# PilT nanobody: mutations across a glycine-rich helical surface

The binder covers a mostly helical face of its target, the twitching motility protein PilT from Bacillota. Glycines and alanines leave much of this face low and open, with aromatic residues at one side and a strand-lined patch at the other. Proteins of this name are best known for powering the retraction of type IV pili; the sequence used here may be a single domain.

Target: MVTLIIGKKGSGKTKKLIEMANAAVKKSDGNVVVIEKGLKLTYDISHRARLVDIDAYGVQGMDGLYGFISGICAGNYDVTDLFIDSTLKIIGSDSAVLSSLVEKANALSELANTKILLSVSLDQNELPEGIKAEIAEI

Starting nanobody: QVQLQESGGGLVQAGGSLRLSCAASGSLDDGYIVGWYRQAPGKQRELVAVIARRFRFYADSVKGRFTISRDNAKNTVYLQMDSLRPEDTAVYYCNAFLFSAGAGPYWGQGTQVTVSS

Folding the sequences together gives this model.
């Protein structure tokens, strides 16, 4: 099941994502991938992880993001963990779009045997009702 | 290190077909993730289709009308575009990257597709 890191701007989501990604690198027998906008995490994330600047690939929106991460998993069956920072900045702030992404990401996670974690700038009460995701504690 | 050249664009009437080619100067082993993107005037670039190994993805706006394929012997990826509509008018770009080696992204120069009513 997809994991969400939630909270408003400045709540510590990025710090939590960094912590979890670096922990995943220590456990993984394959590739840990971190997707972000820009290369802001270069000095905080282990060099054993693979940082991807989504903007360098011209990817925008939910279809773009889902197609891109699906392509990574399909081309590289060794991806064990996939972290996405700034999810709403990539797909927009529409809650129905977030629900659709989580549904598609759950299917991808199962198909590819990849743990998927999304950082989302929303509080618990702003999440779409019935979203099928685990919440990671900050 | 890989150069990409798109071809096959042009002017076509609505309902028609075009086949775009993305030819690579170097080897594109099947680990490369190859995507077709398009950008209409005044709009953001959008992902249209992806091929990676046997996996294929299509944006909802083109699903059922476009087909992405790869010919490894020719180092070429194709986008077959059927049942074209005026809203498909855009510059089409191909993009390739090899995630495991950190190679790319490599972009082509683009090919214009214009669909008239």
């Amino acid at each position: 099941m997809v994991t969400l890191i939630i909270g408003k701007k400045g709540s510590g989501k990025t710090k939590k994502l960094i912590e979890m990604a670096n922990a995943a690198v220590k456990k993984s027998d394959g590739n840990v991938v971190v997707i972000e906008k820009g290369l802001k995490l270069t000095y905080d994330i282990s060099h054993r992880a693979r940082l991807v600047d989504i903007d360098a690939y011209g990817v925008q929106g939910m279809d773009g993001l889902y197609g891109f991460i699906s392509g990574i998993c399909a081309g590289n069956y060794d991806v064990t963990d996939l972290f996405i920072d700034s999810t709403l900045k990539i797909i927009g702030s529409d809650s129905a779009v977030l629900s659709s992404l989580v549904e598609k990401a759950n299917a991808l996670s199962e198909l590819a045997n990849t743990k998927i974690l999304l950082s989302v700038s929303l509080d618990q009460n702003e999440l779409p009702e019935g979203i099928k995701a685990e919440i990671a504690e900050i | 290190q890989v150069q990409l050249q798109e071809s096959g664009g042009g002017l076509v009437q609505a309902g028609g077909s075009l086949r775009l080619s993305c030819a690579a100067s170097g080897s594109l082993d099947d680990g490369y993730i190859v995507g077709w993107y398009r950008q209409a005037p005044g709009k953001q670039r959008e992902l249209v289709a992806v091929i990676a190994r046997r996996f294929r993805f299509y944006a909802d706006s083109v699903k059922g009308r476009f087909t992405i394929s790869r010919d490894n012997a020719k180092n070429t990826v194709y986008l077959q575009m059927d049942s074209l509509r005026p809203e498909d008018t855009a510059v089409y770009y191909c993009n390739a990257f090899l995630f495991s080696a950190g190679a790319g992204p490599y972009w082509g120069q683009g090919t214009q597709v214009t669909v008239s009513s």

Numbering runs sequentially along each chain, not by an antibody scheme. All structures and binding effects on this page are computed predictions; none has been measured.

In the starting model, binder F55 and F57 (CDR2) lie over the target's helical stretch from D63 to A74, next to A52. Binder R53 reaches the end of that stretch, where its side chain hydrogen-bonds to the backbone of target G75. In CDR3, binder F97 meets target Y57, F68 and I72, while F99 enters the patch formed by target V33, R50, V52, I72 and N76. Binder I33 (CDR1) sits against target G71 and I72. This design is the first reference, and each step is compared with the reference of the moment.

## Step 1: F99Y

The mutation is F99Y in CDR3. Predicted affinity is lower, and the reference stays unchanged. Binder F99 fills the patch between target V33, R50, V52, I72 and N76. Tyrosine keeps the ring but adds a hydroxyl, and the model does not settle on a position for it. A likely reason is that this polar group is poorly matched to the nonpolar part of the patch.

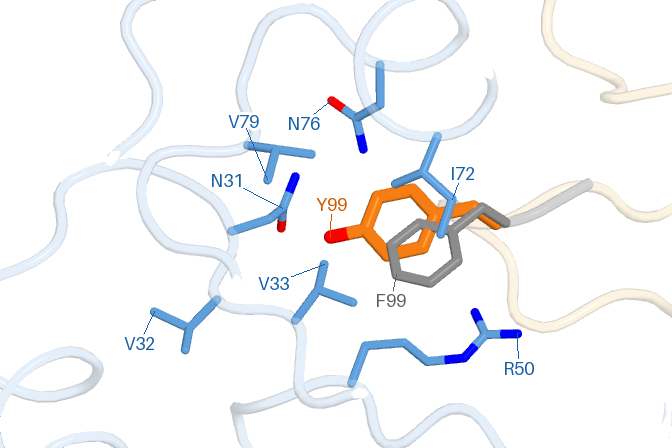
F99Y in close-up, with the old side chain gray, the new one orange and target residues N31, V32, V33, R50, I72, N76 and V79 blue. Here and below, any dashes link polar atoms that lie close in one sampled model; only those that persist from model to model count as bonds in the text.

## Step 2: F57M + F99Y

F99Y returns, now joined by F57M in CDR2. The modelled interface deteriorates badly, so neither mutation is kept. Binder F57 lies against target D63 and G67, and the placement of both new side chains is uncertain. Since F99Y alone gives a smaller predicted loss, F57M probably adds to the damage. Methionine is nonpolar too, but it lacks the broad, flat ring of phenylalanine.

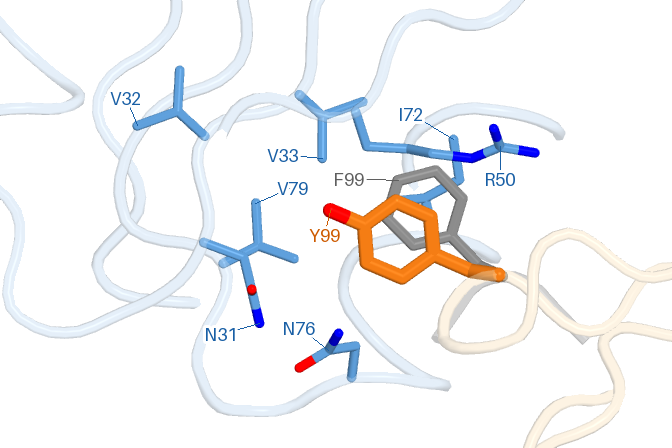
F99Y from the F57M + F99Y pair, near target residues N31, V32, V33, R50, I72, N76 and V79.

## Step 3: F55S

Here the CDR2 mutation F55S is tested alone. It is predicted to diminish binding, and F55 remains in the reference. The phenylalanine rests on target S70, G71 and A74; the serine has no reliable modelled position. Serine is small and polar, so it probably gives up much of the nonpolar contact that the ring makes with this helix.

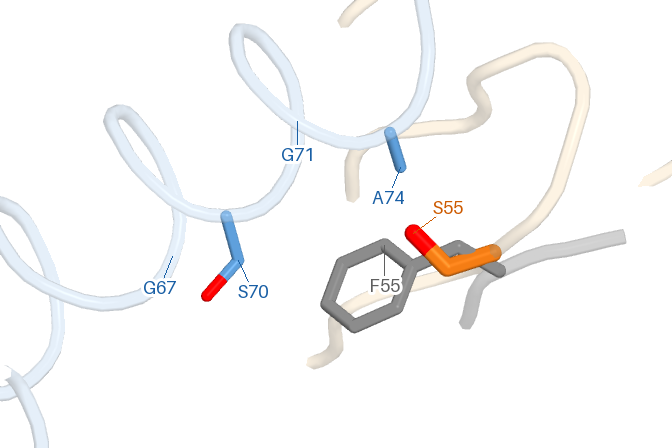
F55S over target residues G67, S70, G71 and A74.

## Step 4: F97R

F97R places a positive charge in CDR3. The predicted effect is strongly negative, and the reference does not change. Binder F97 sits among target Y57, F68 and I72, a largely nonpolar group with two aromatic rings. The arginine cannot be placed with confidence. The likely problem is burying a charged side chain where a greasy ring used to be.

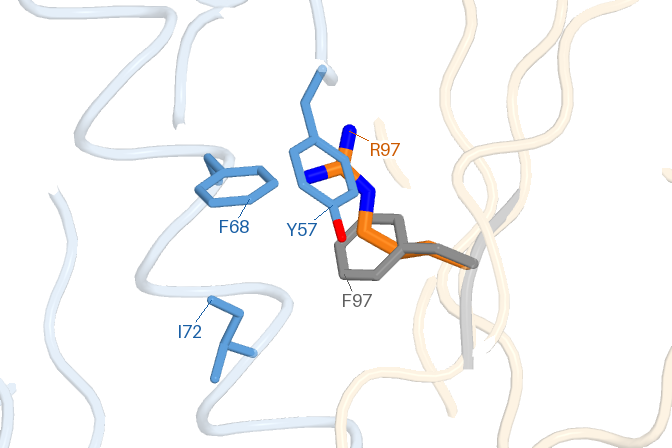
F97R laid onto the earlier design's pose, beside target residues Y57, F68 and I72.

## Step 5: V50N + S100N

This step combines V50N in CDR2 with S100N in CDR3. Predicted affinity is much lower, and both mutations are dropped. Binder V50 makes only light contact with target G67 and G71, while the backbone of binder S100 hydrogen-bonds to target R50. Neither asparagine has a dependable modelled position. Exchanging nonpolar V50 for a polar amide may be part of the cost, but the pair does not show which mutation matters more.

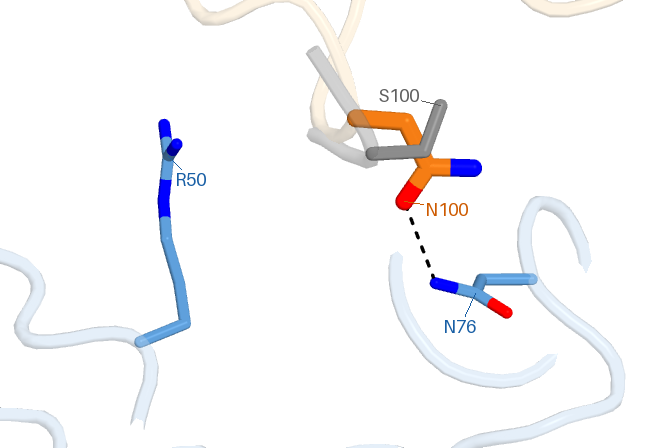
S100N from the V50N + S100N pair, near target residues R50 and N76.

## Step 6: A52L + F99I

A52L in CDR2 is paired with F99I in CDR3. The modelled interface is far worse, and the reference keeps A52 and F99. Binder A52 is a small residue set against target G71 and A74; F99 occupies the patch around target R50 and I72. The model is unsure of both replacements. Leucine may be too bulky for the space that alanine fills, though this step alone cannot separate its effect from that of F99I.

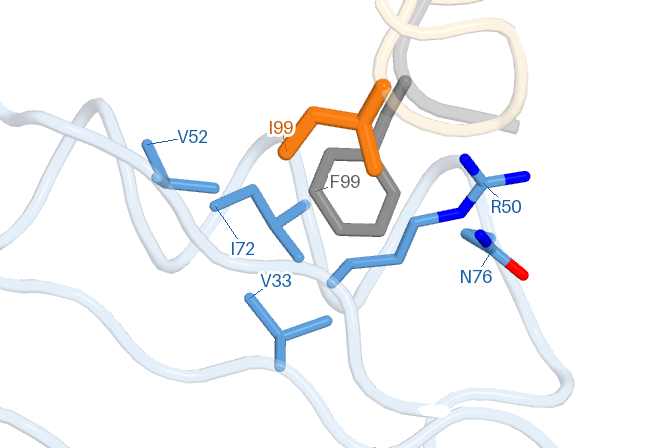
F99I from the A52L + F99I pair, with target residues V33, R50, V52, I72 and N76.

## Step 7: F55L

F55L revisits the CDR2 position that faces the target helix. It is predicted to boost binding, and the reference now carries L55. The original phenylalanine lies on target S70, G71 and A74; leucine keeps S70 and A74 but no longer rests on G71. A compact nonpolar side chain may therefore suit this shallow surface better than a large ring, and better than polar serine.

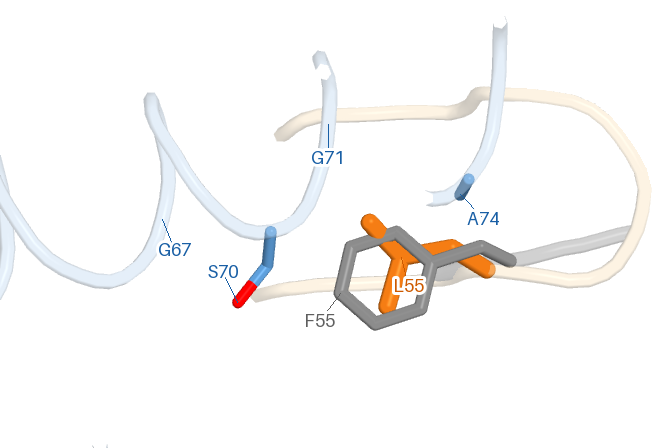
F55L over target residues G67, S70, G71 and A74.

## Step 8: F57H

With L55 in place, the mutation is F57H. Predicted affinity drops sharply, and F57 stays. In the reference, binder F57 touches target D63, Y66 and G67. Histidine still reaches Y66 and G67 but loses D63. Nearby, binder V50 gains contact with G67 while L47 gives it up. Histidine is still aromatic, but it is smaller and more polar than phenylalanine, which probably weakens the nonpolar contact here.

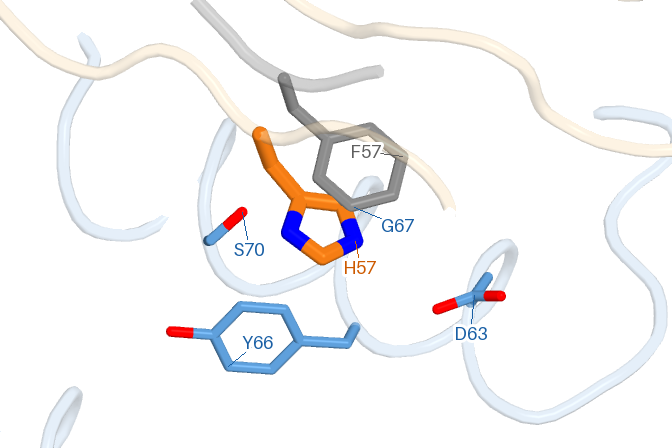
F57H near target residues D63, Y66, G67 and S70.

## Step 9: A101S

A101S is a small change in CDR3. The predicted effect is negative, and A101 is retained. Binder A101 makes only slight contact with target R50, and the serine makes no steady contact with the target at all. So little is lost at the interface that the contacts do not really explain the result.

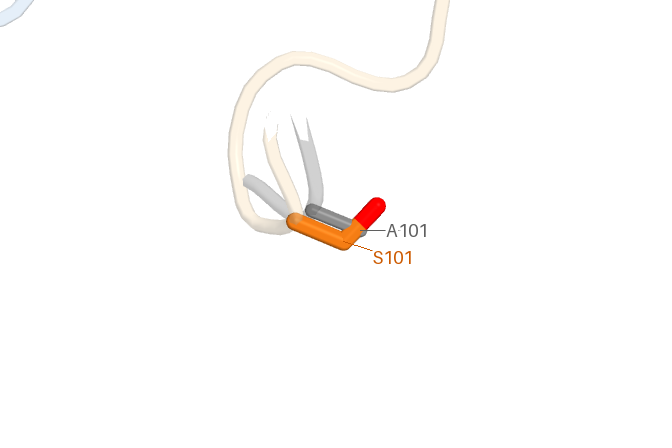
A101S in CDR3, where no target residue is close enough to be drawn.

## Step 10: R53H

R53H alters the CDR2 residue at the end of the target helix. The modelled interface deteriorates severely, and the reference keeps R53. The arginine side chain hydrogen-bonds to the backbone of target A74 and G75 and also lies against Y77. The histidine has no trustworthy modelled position. Being shorter, it probably cannot make the same set of contacts.

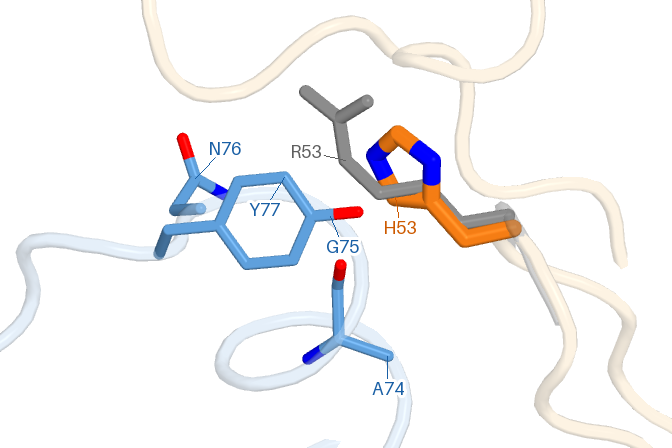
R53H near target residues A74, G75, N76 and Y77.

## Step 11: A52L

This step tests A52L without a partner. It is predicted to diminish binding greatly, so A52 stays. Binder A52 fits against target G71 and A74, and the model finds no clear place for leucine. The result shows that A52L is harmful by itself in the predictions, which may account for much of the loss seen with A52L + F99I. Crowding is the simplest explanation, because leucine is just as nonpolar but considerably larger.

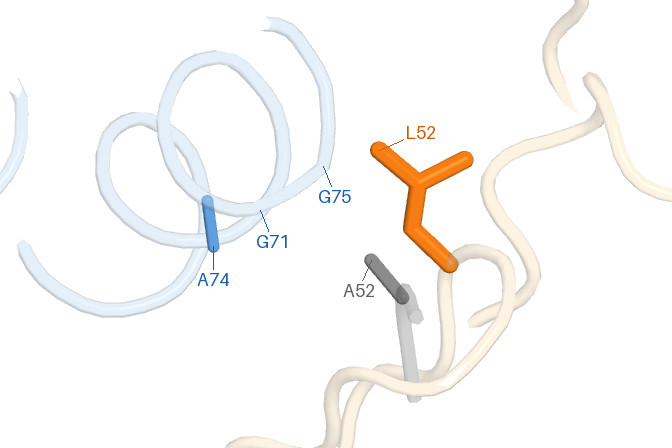
A52L against target residues G71, A74 and G75.

## Step 12: F97I + F99E

Both CDR3 phenylalanines change here, F97 to isoleucine and F99 to glutamate. Predicted affinity is far lower, and neither mutation is adopted. Binder F97 meets target Y57, F68 and I72; F99 fills the neighboring patch, and its backbone hydrogen-bonds to target R50. Both new side chains are poorly defined in the model. A negative charge near target V33, V52 and I72 is a plausible cost, even with positively charged R50 close by, but the two effects cannot be separated.

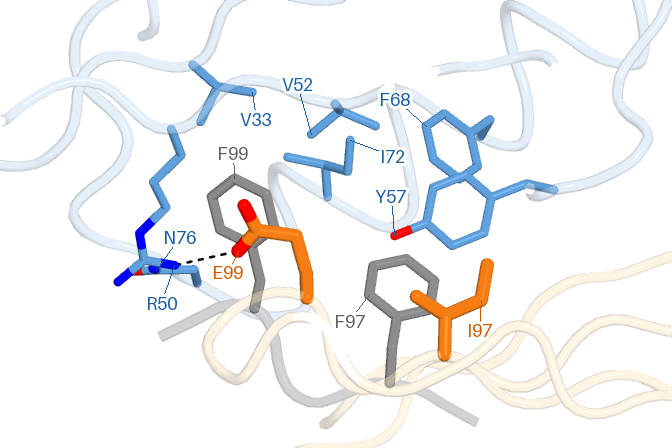
F97I + F99E, with target residues V33, R50, V52, Y57, F68, I72 and N76.

## Step 13: L55M + F97D

L55M in CDR2 accompanies F97D in CDR3. The predicted effect is heavily negative, and the reference holds on to L55 and F97. Binder L55 rests on target S70 and A74, while F97 sits among Y57, F68 and I72. Neither replacement can be positioned reliably. Aspartate puts a charge in the same nonpolar setting where arginine also fares badly, so F97D is the likelier culprit; the share due to L55M is unknown.

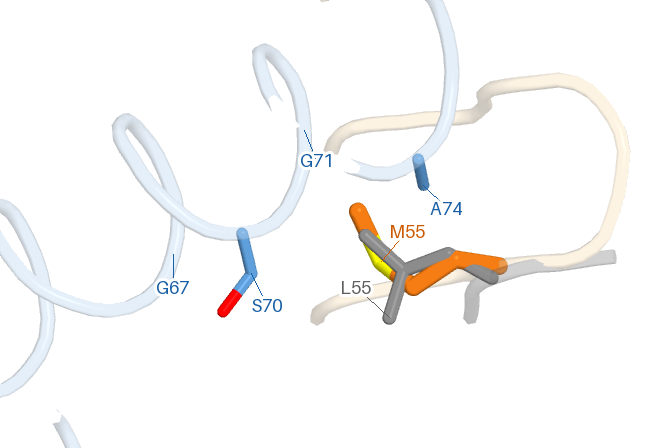
L55M from the L55M + F97D pair, over target residues G67, S70, G71 and A74.

## Step 14: I33L + S100T

The mutations are I33L in CDR1 and S100T in CDR3. The modelled interface is much worse, and both are rejected. Binder I33 lies against target G71 and I72, and the backbone of S100 hydrogen-bonds to target R50. The new side chains have no settled positions. Leucine matches isoleucine in size and polarity but not in shape, which may matter in a close fit. The contacts do not show how the loss divides between the two.

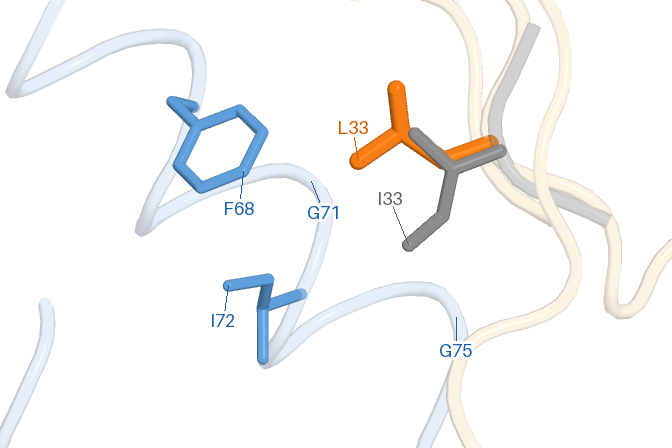
I33L from the I33L + S100T pair, near target residues F68, G71, I72 and G75.

## Step 15: G31S + F99I

G31S in CDR1 is combined with F99I in CDR3. Predicted affinity is much higher, and both mutations enter the reference. Binder S31 makes slight contact with target G75 and N76, where glycine touches only G75. I99 still meets target V33, R50, I72 and N76 and adds N31, but it loses V52 and the backbone hydrogen bond to R50. Binder L47 also gains contact with target F68. A smaller nonpolar side chain may fit the patch better than phenylalanine, but the gain belongs to the pair, as neither mutation is tested alone on this reference.

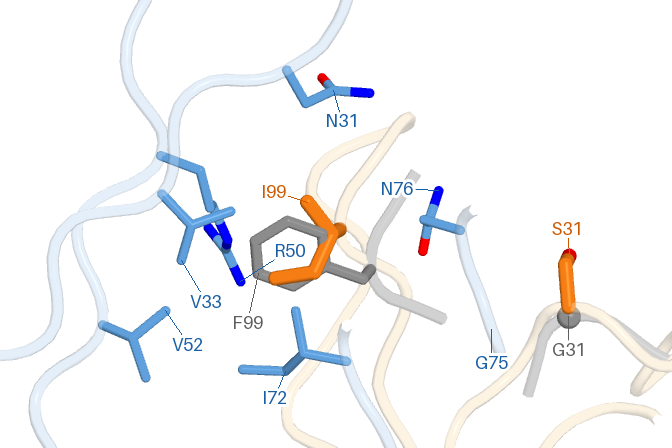
G31S + F99I, with target residues N31, V33, R50, V52, I72, G75 and N76.

## The resulting design

The best design overall combines F55L, G31S and F99I. It is predicted to bind much more strongly than the starting nanobody, and its interface is modelled with confidence.

Final nanobody: QVQLQESGGGLVQAGGSLRLSCAASGSLDDSYIVGWYRQAPGKQRELVAVIARRLRFYADSVKGRFTISRDNAKNTVYLQMDSLRPEDTAVYYCNAFLISAGAGPYWGQGTQVTVSS

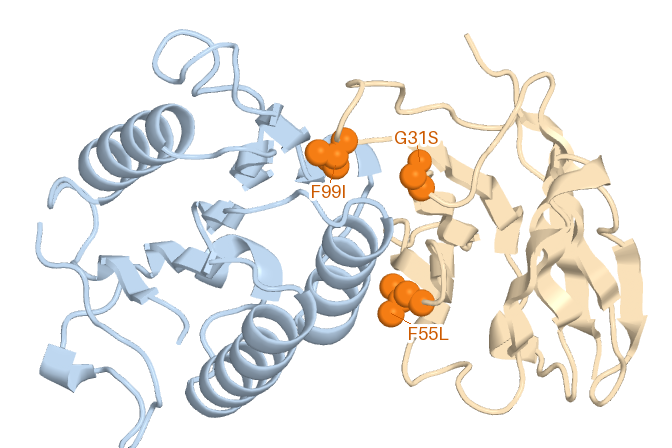
The whole final complex, with the target pale blue, the binder pale orange and the changed side chains S31, L55 and I99 as orange spheres.

## What this target wants from a binder

The predictions favor a mainly nonpolar binder surface, fitted closely to the target's helices, with a few well-placed polar contacts.

Over the helix, position 52 calls for a small side chain: alanine fits against target G71 and A74, while leucine is predicted to be costly. Position 55 favors a compact nonpolar residue, with leucine ahead of phenylalanine and serine behind both. Position 57 favors phenylalanine; histidine fares badly alone, and methionine appears harmful within a pair. R53 is worth keeping, since its side chain hydrogen-bonds to the backbone of target A74 and G75.

In CDR3, position 97 favors phenylalanine beside target Y57, F68 and I72. Arginine is clearly unfavorable there, and pairs containing aspartate or isoleucine also do poorly. Position 99 needs a nonpolar side chain: tyrosine loses ground, and glutamate appears only in a losing pair. Isoleucine belongs to both a losing and a winning pair, so its benefit is likely but not isolated. The same doubt applies to S31.

Changes at I33, V50 and S100 have been tried only in losing pairs, so keeping the original residues is the cautious choice, not a proven rule. A101 also seems best left alone, although the contacts do not say why. One weakness remains untested: binder D60 hydrogen-bonds through its backbone to target D63, yet the two negative charges sit close together.

Above all, the predictions advise against placing charge in the nonpolar CDR3 contacts, adding bulk at position 52, or giving up the arginine at position 53.